Changes to a minibinder against a tegumental protein

A tyrosine flanked by two serines in a loop was the most distinctive residue of the site on the target, a tegumental protein. The site also took in several strands and a neighboring helix. The contacts and outcomes reported here came from a structural model and are plausible predictions that no experiment has checked.

Target sequence: MSRSEVEVLKSDMPTEMKNFIIDQVDDTLREYNADSSRPIKLESLVTQLGRTLKQRYEGVWQVVILTGSYSAFSAYTPERLFHFKFGRFVVLVWQSSTY

Starting minibinder, 94 residues: GKKLNLYMWKEADNEEELKRIIRQTLKAVGIIAVDVSFDGKKLKLKAKLSKADRKKKDEPEPAELVVPESNAKIFRDDDGKIVLLGISEIEFLQ

Predicted starting complex, target first:
Amino acid sequence: MSRSEVEVLKSDMPTEMKNFIIDQVDDTLREYNADSSRPIKLESLVTQLGRTLKQRYEGVWQVVILTGSYSAFSAYTPERLFHFKFGRFVVLVWQSSTY
Amino acid sequence: GKKLNLYMWKEADNEEELKRIIRQTLKAVGIIAVDVSFDGKKLKLKAKLSKADRKKKDEPEPAELVVPESNAKIFRDDDGKIVLLGISEIEFLQ
Repeated sequence: MSRSEVEVLKSDMPTEMKNFIIDQVDDTLREYNADSSRPIKLESLVTQLGRTLKQRYEGVWQVVILTGSYSAFSAYTPERLFHFKFGRFVVLVWQSSTY
Repeated sequence: GKKLNLYMWKEADNEEELKRIIRQTLKAVGIIAVDVSFDGKKLKLKAKLSKADRKKKDEPEPAELVVPESNAKIFRDDDGKIVLLGISEIEFLQ
């Protein structure tokens, strides 16, 4: 189950929106987690996520995917922050509080 | 050298706001951006590891971070915002 690989670090976001974000990343990130020797190339995934969030939910979106730790918040629109791990990847998605 | 795999999609109204967002993101992963500039559609970045991430007193000075220009793309989207896509690999060199 793709949800069992998700470790929520901070969530201020509706469940349907979180599920959409997880669904967007899970196949790709699962493939990388299964083969750690594979060179990481996530430009297409990040582009897809940034663009689909903008189209589906409007507003200005910020996406970060990394291996390692992410230790700070940016200013964000209430109910529009989701920070989670998917195996060795850290994913952070938020809507900027600007216009 | 050390490598950081970092992928981002950042939107901003103008270059100065985009620079601030980039600096904030890098700081959150332990990187202090010494210089952030744009040359056409390319990001030029000079950065170093934060001293808060240093664990031993005898470690050498933090190395400058060199990001190849091909690892980041700057463009305008349909509503005129400036977008940064990339910074896929950041390698610490000296």

At the start, the binder's first strand lay along a target strand, with backbone hydrogen bonds from binder Asn5, Tyr7 and Trp9 to target Thr67, Ile65 and Val63. The binder's first helix rested on the loop tyrosine, Tyr70. Each candidate was compared with the parent sequence, meaning the best design up to that point. All changes were to the binder.

The change p.Leu85Ala, in the fifth strand, left the score essentially level. Leucine had packed against Val46 and Thr47 of the target helix, whereas alanine only grazed Thr47. That hydrophobic contact apparently contributed little, and the parent sequence was retained.

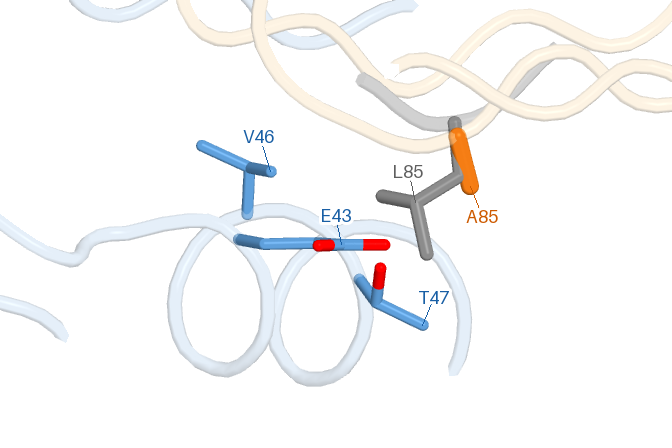
The change p.Leu85Ala near target Glu43, Val46 and Thr47, with the old side chain gray, the new one orange and target residues blue. Dashes in these pictures mark polar contacts in a single prediction; the text counts only contacts that most of the models share.

In the first helix, p.Thr25Trp was strongly disfavored by the calculation. Threonine had made only glancing contact with target Val64 and Tyr70, and with tryptophan the binder could no longer be placed reliably. A lightly touching residue need not have free space around it, and the indole probably did not fit.

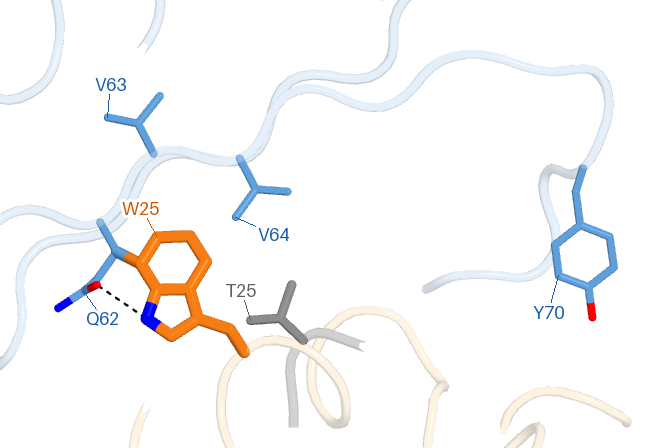
The change p.Thr25Trp with target Gln62, Val63, Val64 and Tyr70.

A candidate combining p.Asn5Phe and p.Asp13Phe was far inferior by the score. Asn5 had packed on target Ile40 as well as pairing with Thr67, while Asp13, in a loop, had brushed target Tyr99. With two large aromatics in place of small polar residues, no dependable binding arrangement emerged. Neither change could be blamed individually.

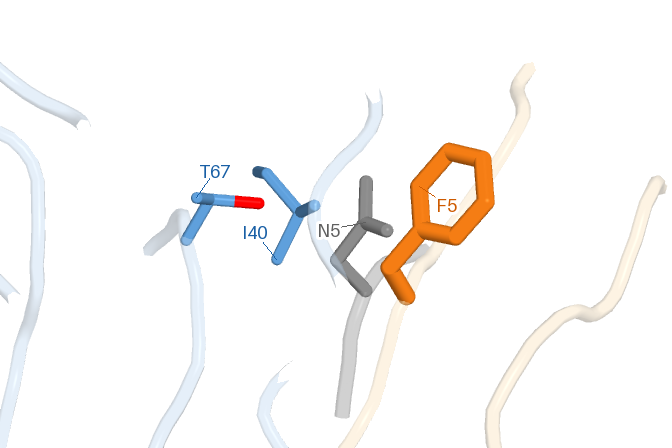
The change p.Asn5Phe, overlaid on the parent's pose, with target Ile40 and Thr67.

The calculation disfavored p.Glu11Ser, in the first strand. Glutamate had formed a salt bridge with target Lys54 and a backbone hydrogen bond to Gln62, and serine kept only the latter. Elsewhere, binder Ala28 lost a hydrogen bond to Ser71 and Leu85 lost its packing on Val46. Serine's short reach or its lack of charge could have been responsible, and this candidate did not separate the two.

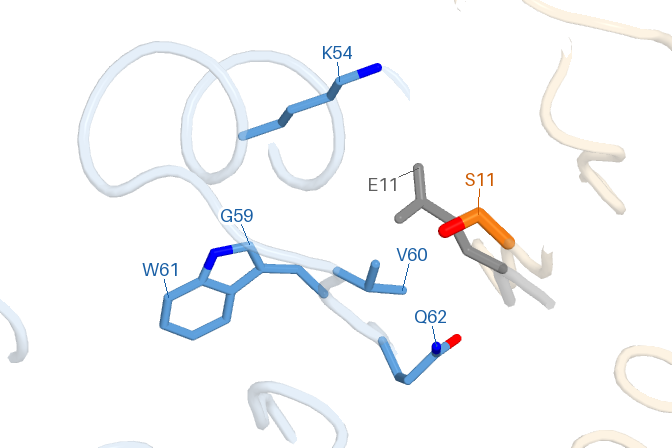
The change p.Glu11Ser with target Lys54, Val60, Trp61 and Gln62.

With p.Leu4Tyr, earlier in the same strand, the design was inferior by a wide margin. Leucine had just touched target Leu66 and Thr67, and the tyrosine candidate had no trustworthy pose. The longer, rigid ring may have interfered with the close approach that strand pairing requires.

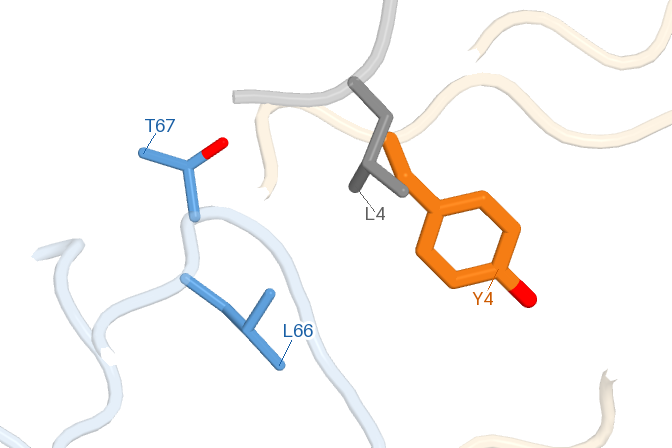
The change p.Leu4Tyr beside target Leu66 and Thr67.

Together, p.Trp9Val and p.Glu17Tyr were heavily disfavored. Trp9 had spanned Thr47, Gly50 and Arg51 of the target helix and Val63 of the target strand, whereas Glu17, in the binder's first helix, had no consistent contact. The model could not settle on a complex. Losing the broad indole was the likelier cause, although the second change prevented a firm assignment.

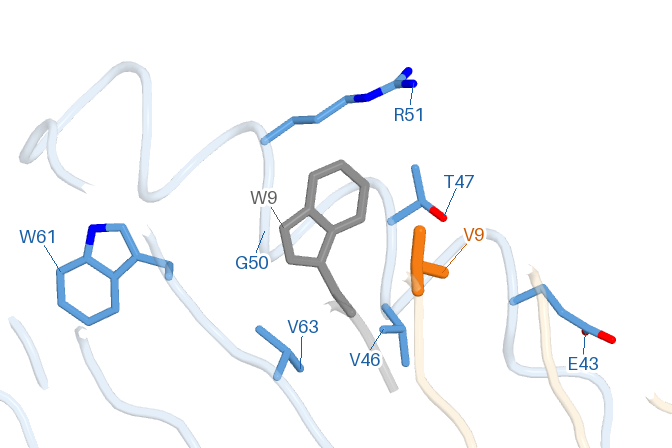
The change p.Trp9Val with target Thr47, Gly50, Arg51 and Val63.

The single change p.Leu6Trp also proved far inferior by the score. Leu6 had lain lightly against target Val64, Ile65 and Leu66, and tryptophan left the binder's position uncertain. Side chains alternate between the faces of a strand, so positions 4 and 6 shared a face, and that face seemed to have little room for large rings.

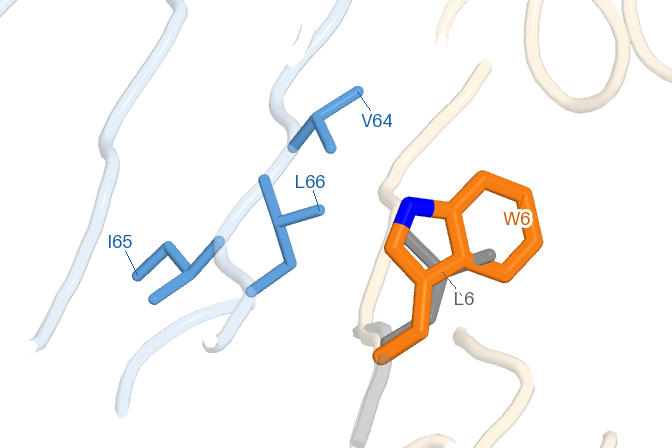
The change p.Leu6Trp, overlaid on the parent's pose, with target Val64, Ile65 and Leu66.

On its own, p.Trp9Lys was strongly disfavored by the calculation. The packing on target Thr47, Gly50, Arg51 and Val63 gave way to an interface that could not be modelled with confidence. Glycine has no side chain, so Gly50 presumably left a flat patch on the helix that suited an indole. Neither flexible lysine nor small valine would cover it, and lysine also brought a positive charge near Arg51.

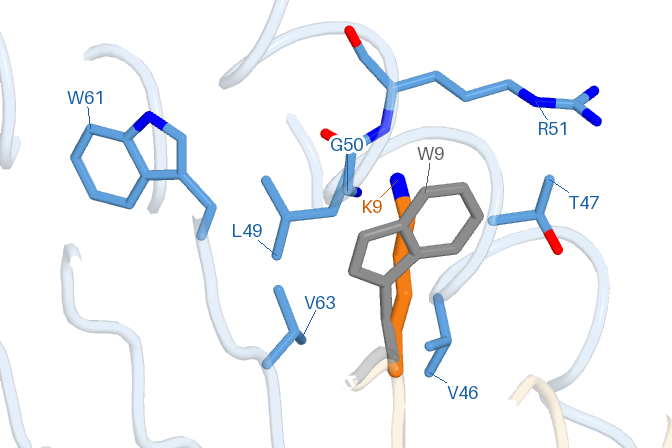
The change p.Trp9Lys, overlaid on the parent's pose, with target Thr47, Gly50, Arg51 and Val63.

In the first helix, p.Ala28Met was favored by the calculation and became the parent sequence. Alanine had packed on target Tyr70 and hydrogen-bonded to Ser71. Methionine instead reached Pro78, Leu81 and Trp94, a nonpolar cluster well suited to a long, flexible side chain. The first strand's contacts shifted too: binder Lys2 packed on Ser69, Lys3 paired with the Ser69 backbone and Leu4 met Tyr70, while Asn5 left Ile40 and Tyr7 left Lys41 and Glu43. The gain probably reflected both the new hydrophobic contact and the longer strand pairing.

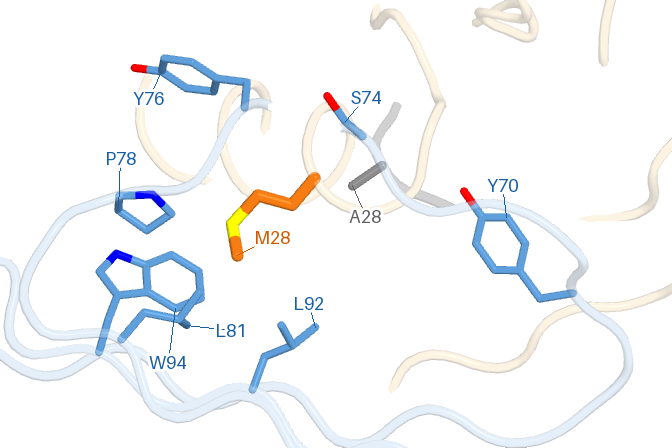
The change p.Ala28Met with target Tyr70, Pro78, Leu81 and Trp94.

On this parent, p.Leu85Tyr was inferior by the score and was dropped. Leu85 now packed on target Glu43, and tyrosine did the same. Binder Tyr7 regained Glu43, but Lys2 lost Ser69 and Glu11 lost Val60. Since alanine had been tolerated, extra bulk here may have nudged the binder without adding anything, though the local contacts did not explain the result.

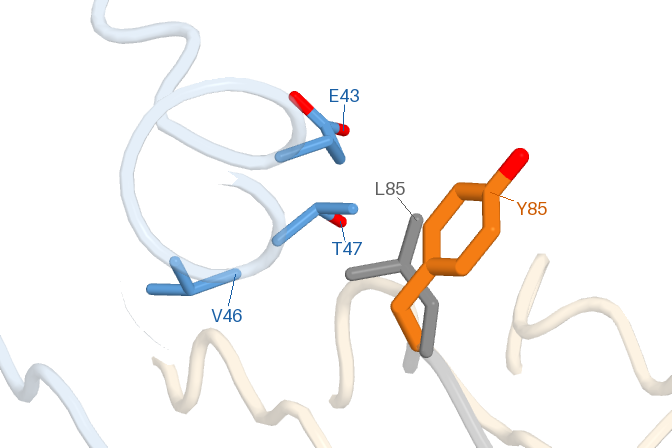
The change p.Leu85Tyr with target Glu43, Val46 and Thr47.

The candidate with p.Glu11Gln was superior by the score and was carried forward. Glutamine gave up the packing and salt bridge with target Lys54, but kept the packing on Val60 and the hydrogen bonds to the Trp61 backbone and to Gln62. Binder Gln24 also gained a hydrogen bond to Tyr76. Read alongside serine, this suggested that reach and hydrogen bonding mattered more than charge. A neutral amide may be easier to bury against the target's backbone than a carboxylate.

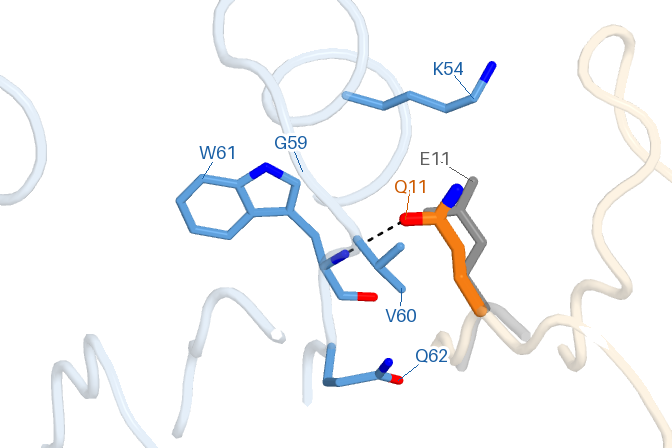
The change p.Glu11Gln with target Lys54, Val60, Trp61 and Gln62.

The pair p.Lys3Ser and p.Tyr7Gly was disfavored by a large margin. Lys3 had paired with the backbone of target Ser69, whereas serine merely skimmed Gly68 and Ser69. Glycine kept the pairing with Ile65 but lost tyrosine's hydrogen bond to Ile40 and its packing on Ile40, Leu42 and Val46. Binder Lys2, Leu4 and Gln11 also lost packing. Glycine probably left a hydrophobic patch uncovered and loosened the strand, but its share could not be separated from serine's.

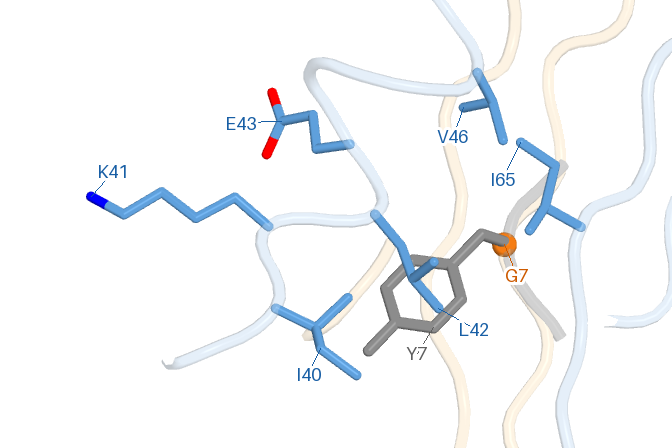
The change p.Tyr7Gly with target Ile40, Leu42, Val46 and Ile65.

The calculation disfavored p.Gln11Asn combined with p.Asp79Pro. Asparagine, one methylene shorter than glutamine, kept the backbone bond to target Gln62 but lost Val60 and Trp61, consistent with a need for reach. In a binder loop, proline removed the salt bridge and packing that Asp79 had made with target Lys54. Either loss could have outweighed the new contact between binder Trp9 and Arg51.

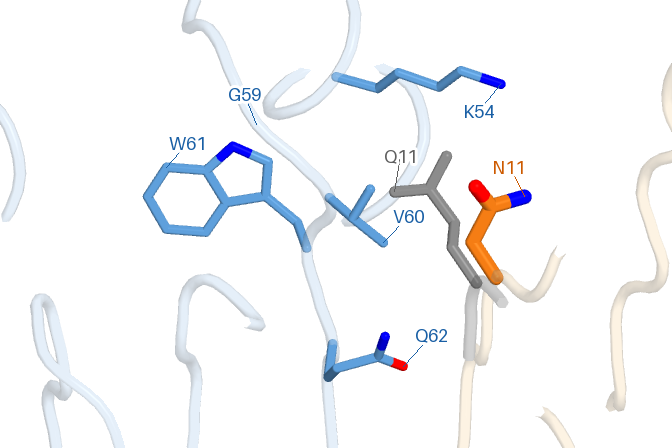
The change p.Gln11Asn with target Lys54, Val60, Trp61 and Gln62.

By the score, p.Tyr7Trp was far inferior to the parent sequence. Tyrosine had fitted against target Ile40, Leu42 and Val46 while its backbone paired with Ile65, but tryptophan yielded no convincing pose. The wider ring system probably exceeded the space beside the target helix.

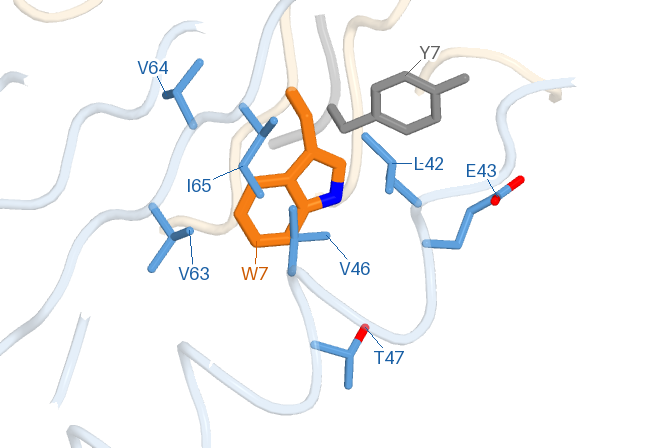
The change p.Tyr7Trp, overlaid on the parent's pose, with target Leu42, Glu43, Val46 and Ile65.

A candidate carrying p.Tyr7Val and p.Lys10Leu was favored by the calculation, and both changes entered the parent sequence. Valine gave up target Ile40 but packed on Leu42, Glu43 and Val46 and kept the Ile65 pairing. Leucine retained lysine's contact with Gln62 and added Trp94. Elsewhere, binder Val29 gained a backbone hydrogen bond to Tyr70 and Asp77 a salt bridge with Arg51, while Trp9 lost Trp61 and Gln24 lost Trp94. Valine is a good strand former and leucine a natural partner for an indole, so either or both could have produced the gain.

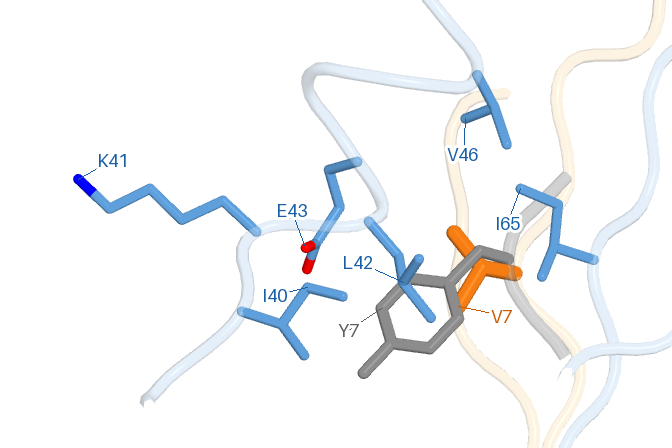
The change p.Tyr7Val with target Ile40, Leu42, Glu43, Val46 and Ile65.

The change p.Asn5Pro was sharply disfavored. Proline packed on target Thr67 but lost asparagine's backbone hydrogen bonding to it, as expected for a residue with no amide hydrogen. The Lys3 pairing with Ser69, the Leu4 packing on Leu66 and the Met28 backbone bond to Ser74 also went, although Met28 gained Leu92. Interrupting the strand pairing appeared to unsettle the contacts around it.

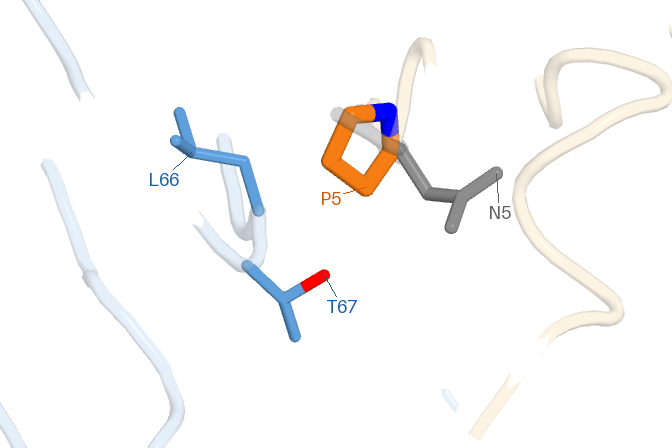
The change p.Asn5Pro beside target Leu66 and Thr67.

With p.Met28Ile, the score was about unchanged, so methionine stayed. Isoleucine kept the packing on target Tyr76, Pro78 and Trp94 and added Leu92, but lost the backbone bond to Ser74. Binder Lys27 picked up a bond to Ser74 and Lys81 packed on Val60, while Asp79 lost its packing on Lys54. The cluster seemed to accept either sizeable hydrophobic side chain.

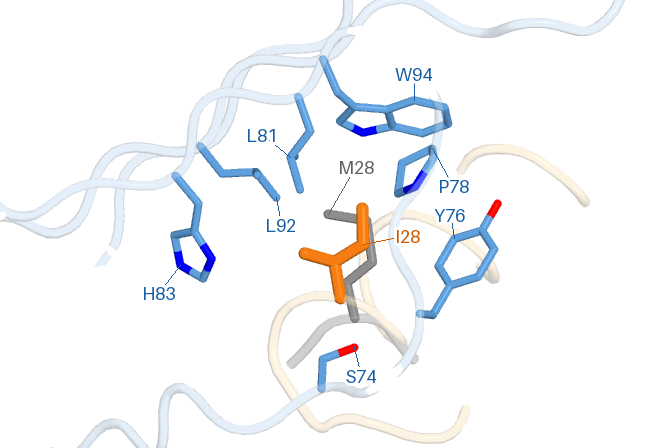
The change p.Met28Ile with target Ser74, Tyr76, Pro78, Leu92 and Trp94.

The best design overall carried p.Tyr7Val, p.Lys10Leu, p.Glu11Gln and p.Ala28Met. It was far superior to the starting design by the score, and its interface was predicted with confidence.

Final sequence: GKKLNLVMWLQADNEEELKRIIRQTLKMVGIIAVDVSFDGKKLKLKAKLSKADRKKKDEPEPAELVVPESNAKIFRDDDGKIVLLGISEIEFLQ

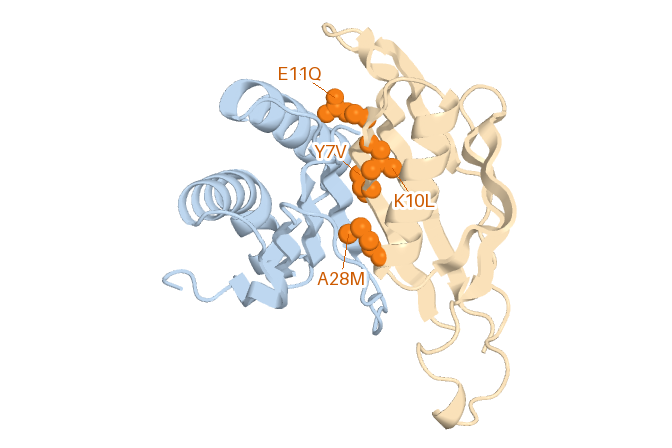
The final complex, with the target pale blue, the binder pale orange and side chains that differ from the start as orange spheres.

For this target, the predictions favored an unbroken binder strand whose positions 3, 5, 7 and 9 paired with target Ser69, Thr67, Ile65 and Val63. They favored tryptophan at binder position 9, over target Gly50, and a long, neutral, hydrogen-bonding glutamine at 11. Methionine or isoleucine suited position 28, against target Pro78 and Trp94. Valine at 7 and leucine at 10 were favored as a pair, covering target Leu42 and Val46 on one face and Trp94 on the other. Binder Asp77 and Asp79 complemented target Arg51 and Lys54, though neither was tested alone, and position 85 needed little bulk. The calculations argued against proline in the paired strand, short side chains at 11, replacing Trp9, tryptophan at 6, 7 or 25, and tyrosine at 4 or 85. Glycine at 7 and phenylalanine at 5 were also suspect, but were seen only alongside other changes.